Target, a DUF3795 domain-containing protein: MMMKLNQMIAVCGLDCKSCDIRRAPNDPEAAQRIVAWFKREGWLKEDEGITEIIERSMYCKGCKGDRSVHWSPDCEILTCCVDDKGHQFCYECSVFPCERLIAWTEQNEGYFEALNRLKTMKEDINR

Starting design, a 63-residue minibinder: QRRERLRRFRELLERALREGKAATPAEFMDYARAQGADFSPGWLMRMARRYFGDREAFDRLFQ

Here is the predicted structure of the unmutated complex.
Amino acid sequence: MMMKLNQMIAVCGLDCKSCDIRRAPNDPEAAQRIVAWFKREGWLKEDEGITEIIERSMYCKGCKGDRSVHWSPDCEILTCCVDDKGHQFCYECSVFPCERLIAWTEQNEGYFEALNRLKTMKEDINR
Amino acid sequence: QRRERLRRFRELLERALREGKAATPAEFMDYARAQGADFSPGWLMRMARRYFGDREAFDRLFQ
């Protein structure tokens, strides 16, 4: 059965398919990497682990999943795209790429790569 | 709004400090959960990481 690729891509173009934070509830190796990361950063106590990250919702269901379990539930891009305009992706907006999205992508190269993914997806959608 | 989100975080952090609940990152995260704070875990961690690791960068967010 083929997975739907669009369900694994965020509204802003980030790739959630390979994201350990999204994978943690269903992938023990991803969960252990997240636990190790949080312990290195001091966010989990020495005797805490996978149980705690699950109980505390320290993971993500993605922009198209249960938004009460989302890494950035207050994201302005998500709110604009889905709640205000009713789109699945920012490339569906008539002013894409808008100033808000461009400014957001200037924060790091991964966000800029997400924008490029949206542009490629838009070019492919009419084929 | 971004500025309103920063204001709400600052208020949460200041309360935690007054109550002695922000000595460590884990303790602050426990406090935020107990207060029912409505911030994403990632955003919270990024903001708090500045406070615990680079106070000048944290302070610049509010200038």

The site is made mostly of loops. Binder helices 2 and 3 gather around target W43, touching it with P25, A26, M29, M45, A48 and R49. Target E41, K45 and R56 add charge to the site, while the loop from target W71 to D74 meets binder R5, S40 and M45. Both chains start with a G42 and a W43, so target residues are always marked as such, and unmarked ones are the binder's. Nothing here is measured in a lab: every structure and outcome is a computed prediction.

Problem: Relative to the starting design, would M45->E, R46->L and A48->E together be expected to raise or lower binding?

Solution: Lower it, most likely. M45 lies against target F38, W43 and W71, but glutamate keeps only target W43. Position 48 nearly loses that same ring, and position 46 is marginal before and after. The binder shifts, and R49 loses its salt bridge to target E41. Two carboxylates probably suit this aromatic patch poorly, though no single replacement can be blamed. The starting design stays.

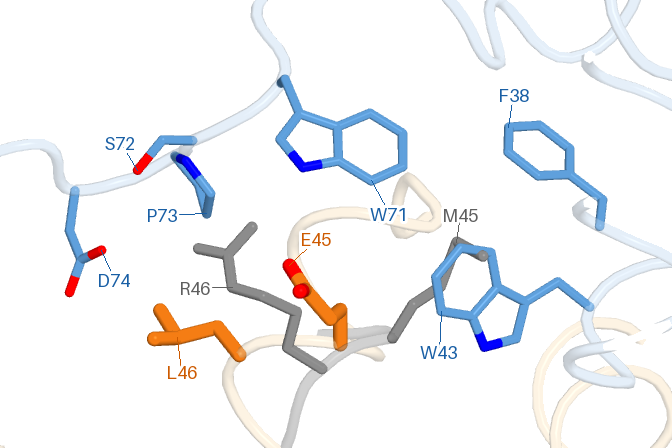
M45->E and R46->L near target F38, W43 and W71, with old side chains in gray, new ones in orange and target residues in blue. Only one of the repeated predictions is pictured each time, with dashes for its possible hydrogen bonds; a bond that most other predictions lack is treated as absent in the text.

Problem: Is A26->Q a predicted upgrade in binding over the best design so far?

Solution: No, it is a predicted downgrade. A26 rests on target W43, and its backbone hydrogen-bonds to that of target G42. With glutamine, the binder cannot be placed reliably. Backbones this close may leave little room for a long side chain.

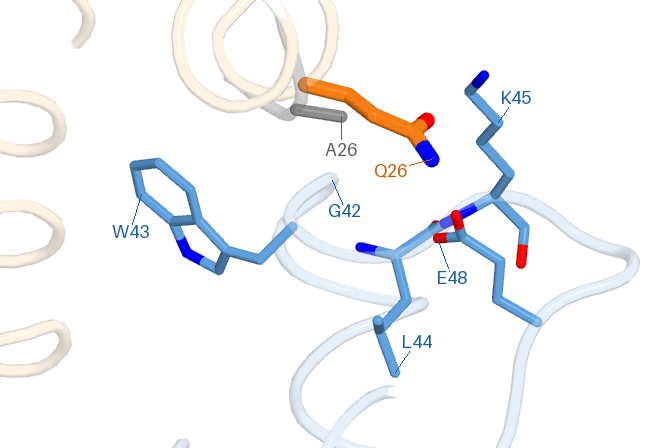
A26->Q beside target G42, W43, L44 and K45.

Problem: Would R49->F be expected to bind any differently from the best design so far?

Solution: Yes, it is predicted to bind more weakly. In helix 3, R49 both leans on target W43 and pairs with target E41. Phenylalanine keeps the ring contact but cannot form the salt bridge, which suggests that the charge pair matters.

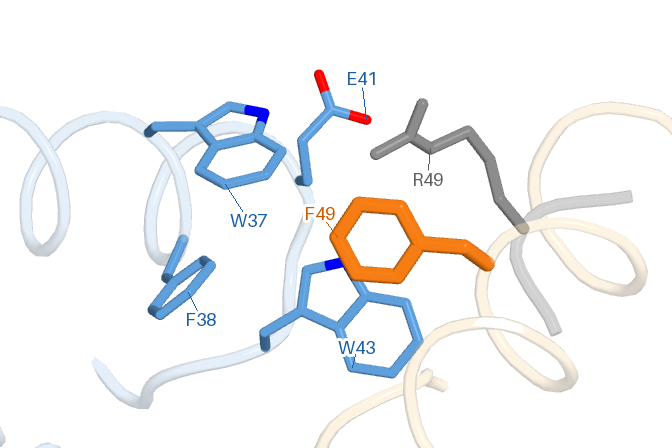
R49->F with target W37, F38, E41 and W43.

Problem: Does S40->Y make the modelled association less stable?

Solution: Yes, the modelled association becomes less stable. From the loop before helix 3, S40 hydrogen-bonds to the backbone of target W71 and touches target S72 and P73. The tyrosine candidate has no dependable binding position. A bulky ring probably cannot reproduce serine's short-range bond.

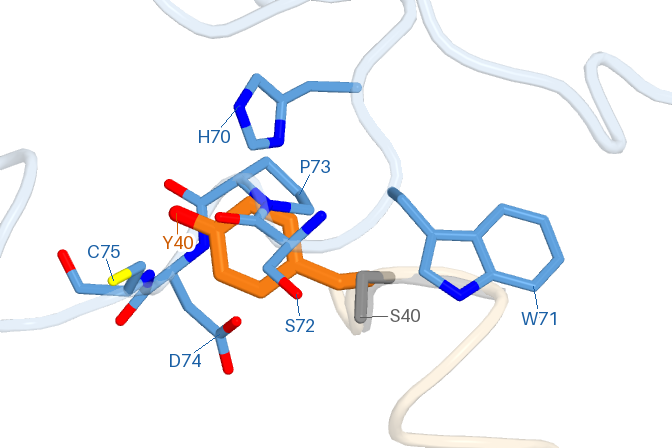
S40->Y, laid onto the earlier design's pose, near target W71, S72 and P73.

Problem: If a candidate with P41->R, M45->Y and R49->K were made, would it be expected to lose grip on the target?

Solution: Yes, its predicted grip loosens. Beforehand, P41 only grazes target S57, M58 and W71, M45 sits among three aromatic rings, and R49 pairs with target E41. The new arrangement is too uncertain to read. Tyrosine may crowd the space that flexible methionine fits, but the three effects cannot be separated.

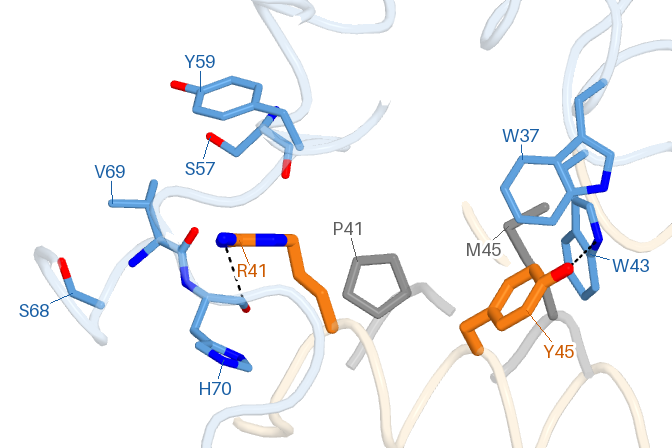
P41->R and M45->Y among target W43, S57, Y59 and H70.

Problem: Do A26->F and R46->N reduce predicted binding?

Solution: Yes, predicted binding falls. A26 lies close to target G42 and W43, while R46 only brushes target W71 and S72. As with glutamine at 26, no trustworthy placement emerges, so bulk there is the likelier cause, although asparagine may contribute.

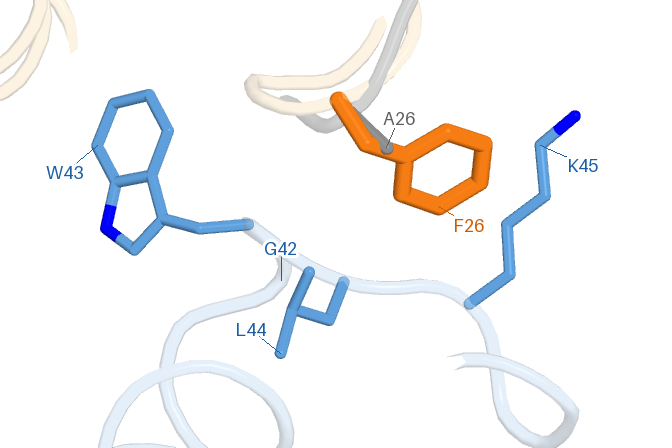
A26->F next to target G42, W43, L44 and K45.

Problem: Relative to the best design so far, would A26->Y and R33->Y be expected to raise or lower binding?

Solution: Lower it, most likely. These helix 2 replacements remove the alanine beside target G42 and W43 and the arginine lying against target R56. The resulting complex is too doubtful to supply contacts. Crowding at 26 again fits, with the share of position 33 unknown.

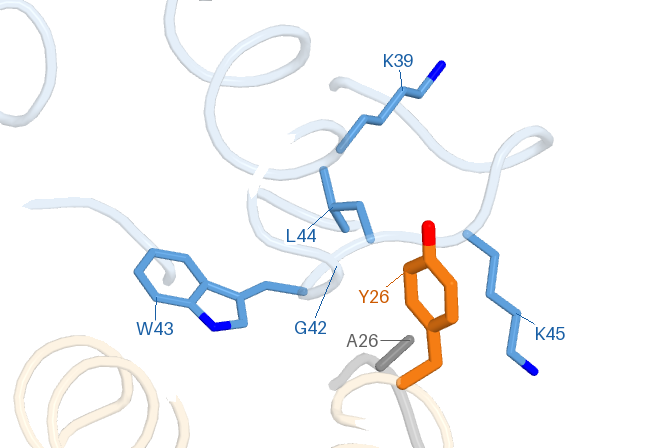
A26->Y alongside target K39, G42, W43 and K45.

Problem: Are E27->D and R55->P a predicted upgrade in binding over the best design so far?

Solution: Yes, they are a predicted upgrade, and both are carried forward. Neither original residue holds a lasting contact. D27, in helix 2, just grazes target K45, and P55, in helix 4, stays off the interface. Elsewhere, M45 gains target M58 and R5 stops resting on target D74. These contacts do not clearly explain the gain, which may be indirect.

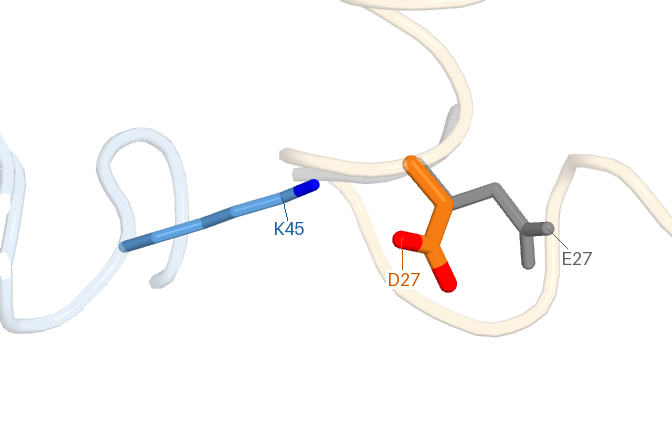
E27->D near target K45.

Problem: Would R33->K be expected to bind any differently from the best design so far?

Solution: Yes, it is predicted to bind more weakly. R33 lies against target R56 despite their like charges, whereas lysine keeps no regular contact. P41 also loses its contact with target S57. Arginines can stack their flat guanidinium groups, so shape may count for more than charge here.

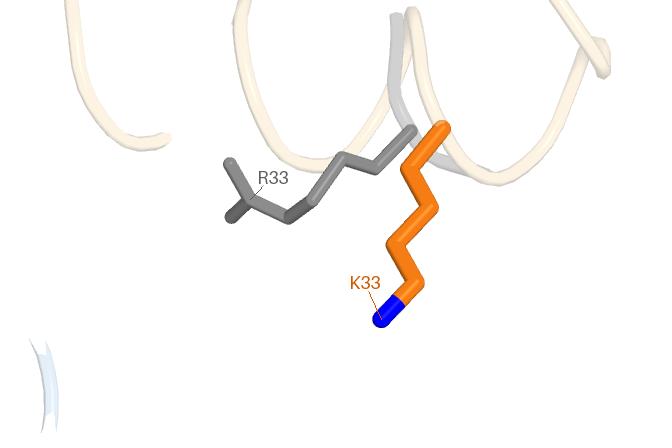
R33->K, with the old binder laid onto the new pose and no target residue close enough to draw.

Problem: Do R2->H and P41->A make the modelled association less stable?

Solution: No, predicted stability is about the same, and neither is kept. In helix 1, position 2 trades a salt bridge with target E76 for a faint touch on target D74. Alanine at 41 keeps proline's contact with target M58 but drops target S57. The lost contacts seem dispensable, unless opposing effects cancel.

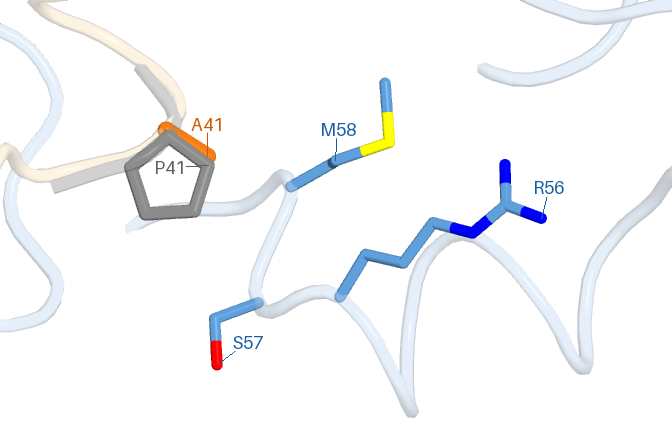
P41->A beside target R56, S57 and M58.

Problem: If a candidate with G42->Q, W43->F and G53->R were made, would it be expected to lose grip on the target?

Solution: No, its predicted grip tightens, and all three helix 3 replacements are carried forward. Where G42 hardly reaches target W71, glutamine hydrogen-bonds to the backbone of target S57 and Y59 and nestles against target H70, W71 and P73. Its amide plausibly suits the loop's free backbone groups. F43 keeps tryptophan's contact with target P73 but gives up the packing and hydrogen bond with target D74. R53 adds a salt bridge to target E41 where glycine has no contact, and A26 gains target L44. The credit belongs to the set.

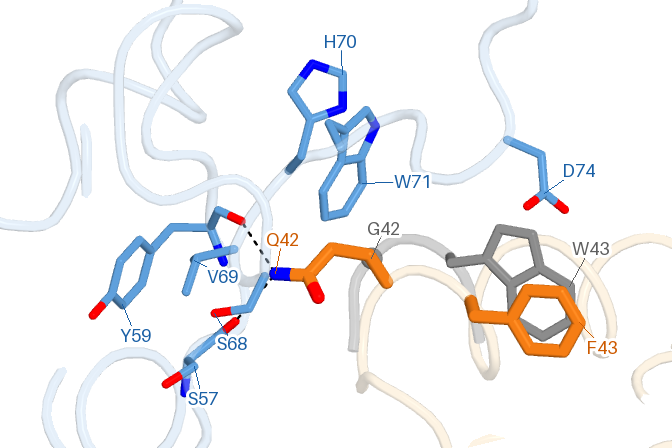
G42->Q and W43->F with target S57, Y59, H70, W71 and D74.

Problem: Does M47->Y reduce predicted binding?

Solution: No, predicted binding increases, and Y47 is carried forward. Methionine at this helix 3 position has no lasting contact, while tyrosine hydrogen-bonds to target D74. Neighbouring R46 also settles on target P73. The ring probably holds its hydroxyl far enough out to reach the carboxylate.

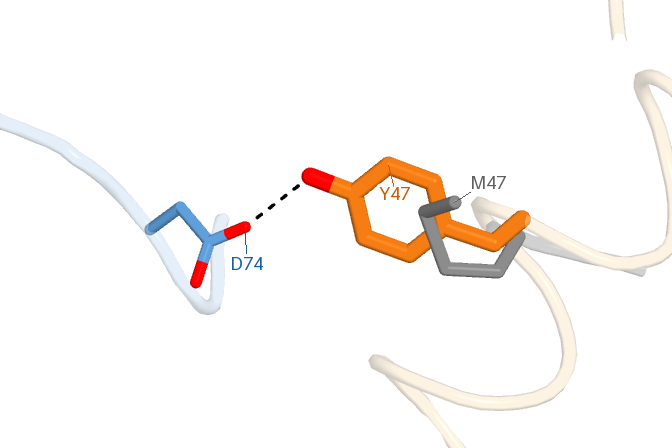
M47->Y near target D74.

Problem: Relative to the best design so far, would M29->F, P41->E and Q42->T be expected to raise or lower binding?

Solution: Lower it, most likely, and by a lot. Position 29 stays on target W43, and position 41 moves from target S57 to target R56 and M58. Threonine bonds to the backbone of target H70 in place of glutamine's bonds to target S57 and Y59. R46 swaps its hold on target P73 for a hydrogen bond to target S72, A48 leaves target W43, and R49 loses its salt bridge. The cost may therefore be spread along helix 3.

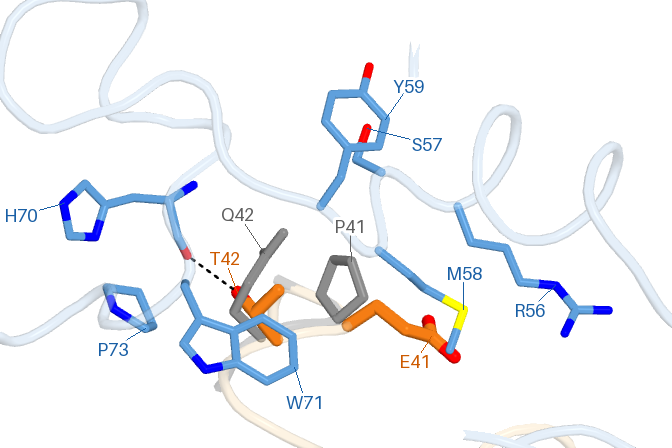
Q42->T and P41->E among target R56, S57, M58, Y59 and H70.

Problem: Are M29->F and Q42->A a predicted upgrade in binding over the best design so far?

Solution: No, they are a large predicted downgrade. F29 keeps target W43 and adds target M58, which M45 loses. A42 touches target W71 and P73, but a methyl group cannot make glutamine's hydrogen bonds. Losing those bonds is a plausible cause, yet this candidate and the previous one share F29, which may itself disturb the packing.

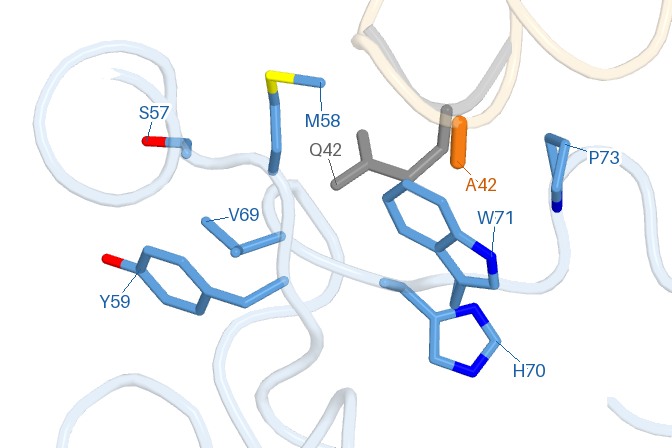
Q42->A with target S57, Y59, H70, W71 and P73.

Problem: Would R33->D be expected to bind any differently from the best design so far?

Solution: Yes, it is predicted to bind more weakly. An acid looks like a natural partner for target R56, but the short aspartate makes no stable contact where arginine lies against it. Together with the lysine result, this suggests that arginine's reach and flat end are what count.

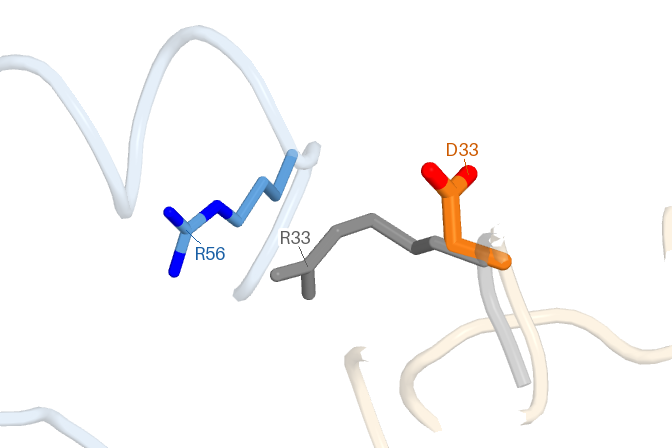
R33->D near target R56.

Problem: Does Y47->T make the modelled association less stable?

Solution: Yes, predicted stability drops. The hydrogen bond to target D74 disappears, as does the contact between R46 and target P73. Threonine also carries a hydroxyl, but presumably too near the helix to span the gap.

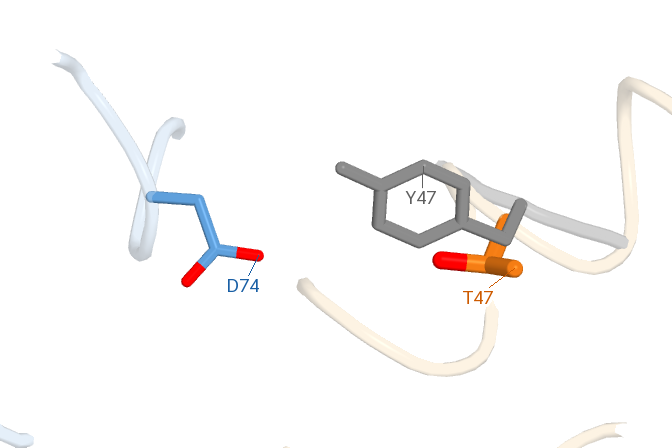
Y47->T near target D74.

Problem: If a candidate with A26->V, R33->K and A48->G were made, would it be expected to lose grip on the target?

Solution: Yes, its predicted grip loosens greatly. V26 retains the backbone bond to target G42 and the contact with target W43, but trades target L44 for target K45. K33 lets go of target R56, and G48, lacking alanine's methyl, scarcely meets target W43. F43 and R46 both leave target P73. Lysine is unfavorable alone, and the other two probably add to the cost.

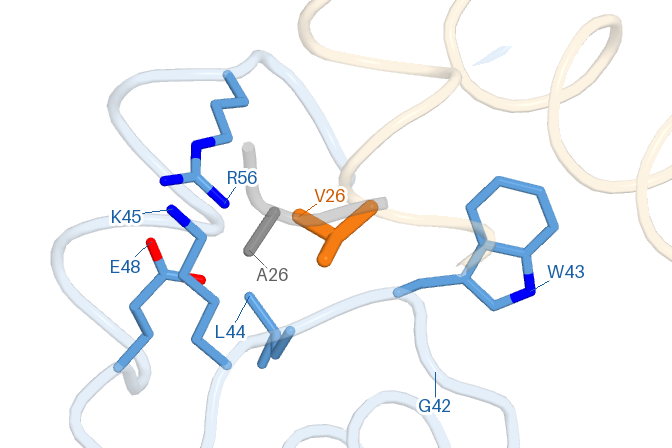
A26->V beside target G42, W43, L44 and K45.

Problem: Does R46->H reduce predicted binding?

Solution: No, predicted binding holds, and R46 stays. Histidine rests on target P73 as arginine does, suggesting that this contact needs some surface more than a full positive charge.

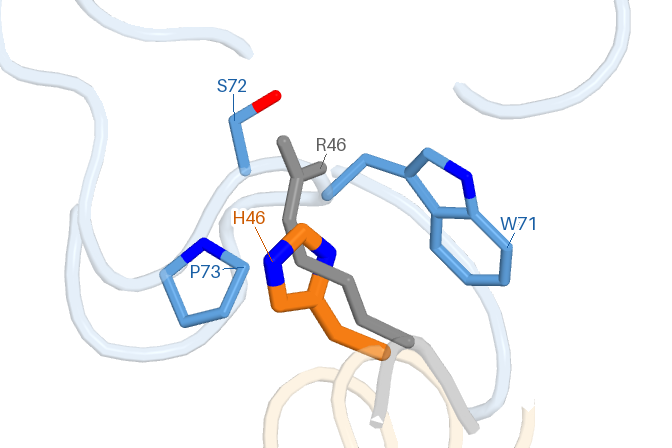
R46->H with target W71, S72 and P73.

Problem: Relative to the best design so far, would D30->E be expected to raise or lower binding?

Solution: Neither; predicted binding is about the same, and D30 stays. Both acids form a salt bridge from helix 2 to target K45. Glutamate avoids aspartate's closeness to the like-charged target E48, with no evident benefit.

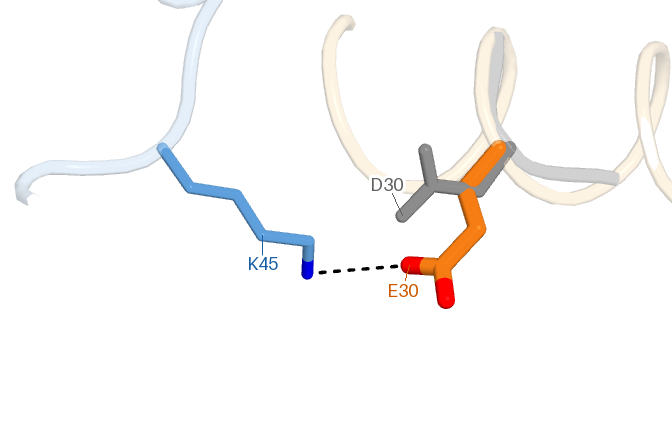
D30->E near target K45.

The best design overall carries E27->D, G42->Q, W43->F, M47->Y, G53->R and R55->P. It is predicted to bind far better than the start, and its interface is modelled with confidence.

Final sequence: QRRERLRRFRELLERALREGKAATPADFMDYARAQGADFSPQFLMRYARRYFRDPEAFDRLFQ

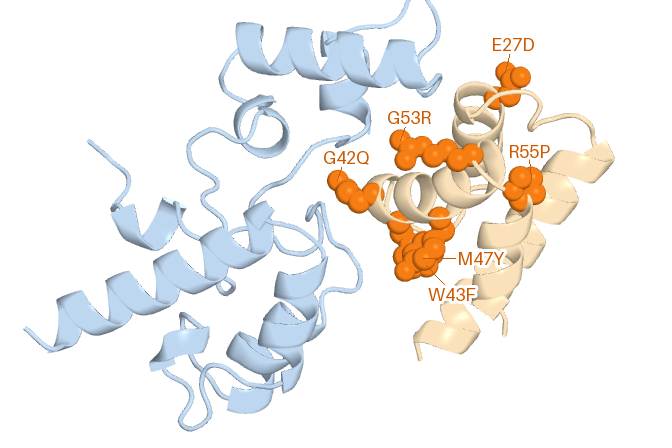
The whole final complex, with the target in pale blue, the binder in pale orange and side chains that differ from the start as orange spheres.

The predictions favor a binder that surrounds target W43 with nonpolar side chains: P25, methionines at 29 and 45, and small alanines at 26 and 48, with the backbone of 26 bonded to target G42. Around that core they favor polar groups with enough reach: glutamine at 42 for the backbone of target S57 and Y59, tyrosine at 47 for target D74, arginines at 49 and 53 for target E41, and arginine at 33 against target R56. Either acid serves at 30 opposite target K45, and arginine or histidine at 46, which joins F43 on target P73. The preferences at 29, 42, 45, 48 and 53 rest on combined replacements, and P25 on its contacts alone.

The predictions argue against bulk at 26 or in place of S40, lysine or aspartate at 33, a short side chain at 47, and loss of the charge at 49. Less certainly, they also disfavor acids facing the aromatic patch and a shortened side chain at 42.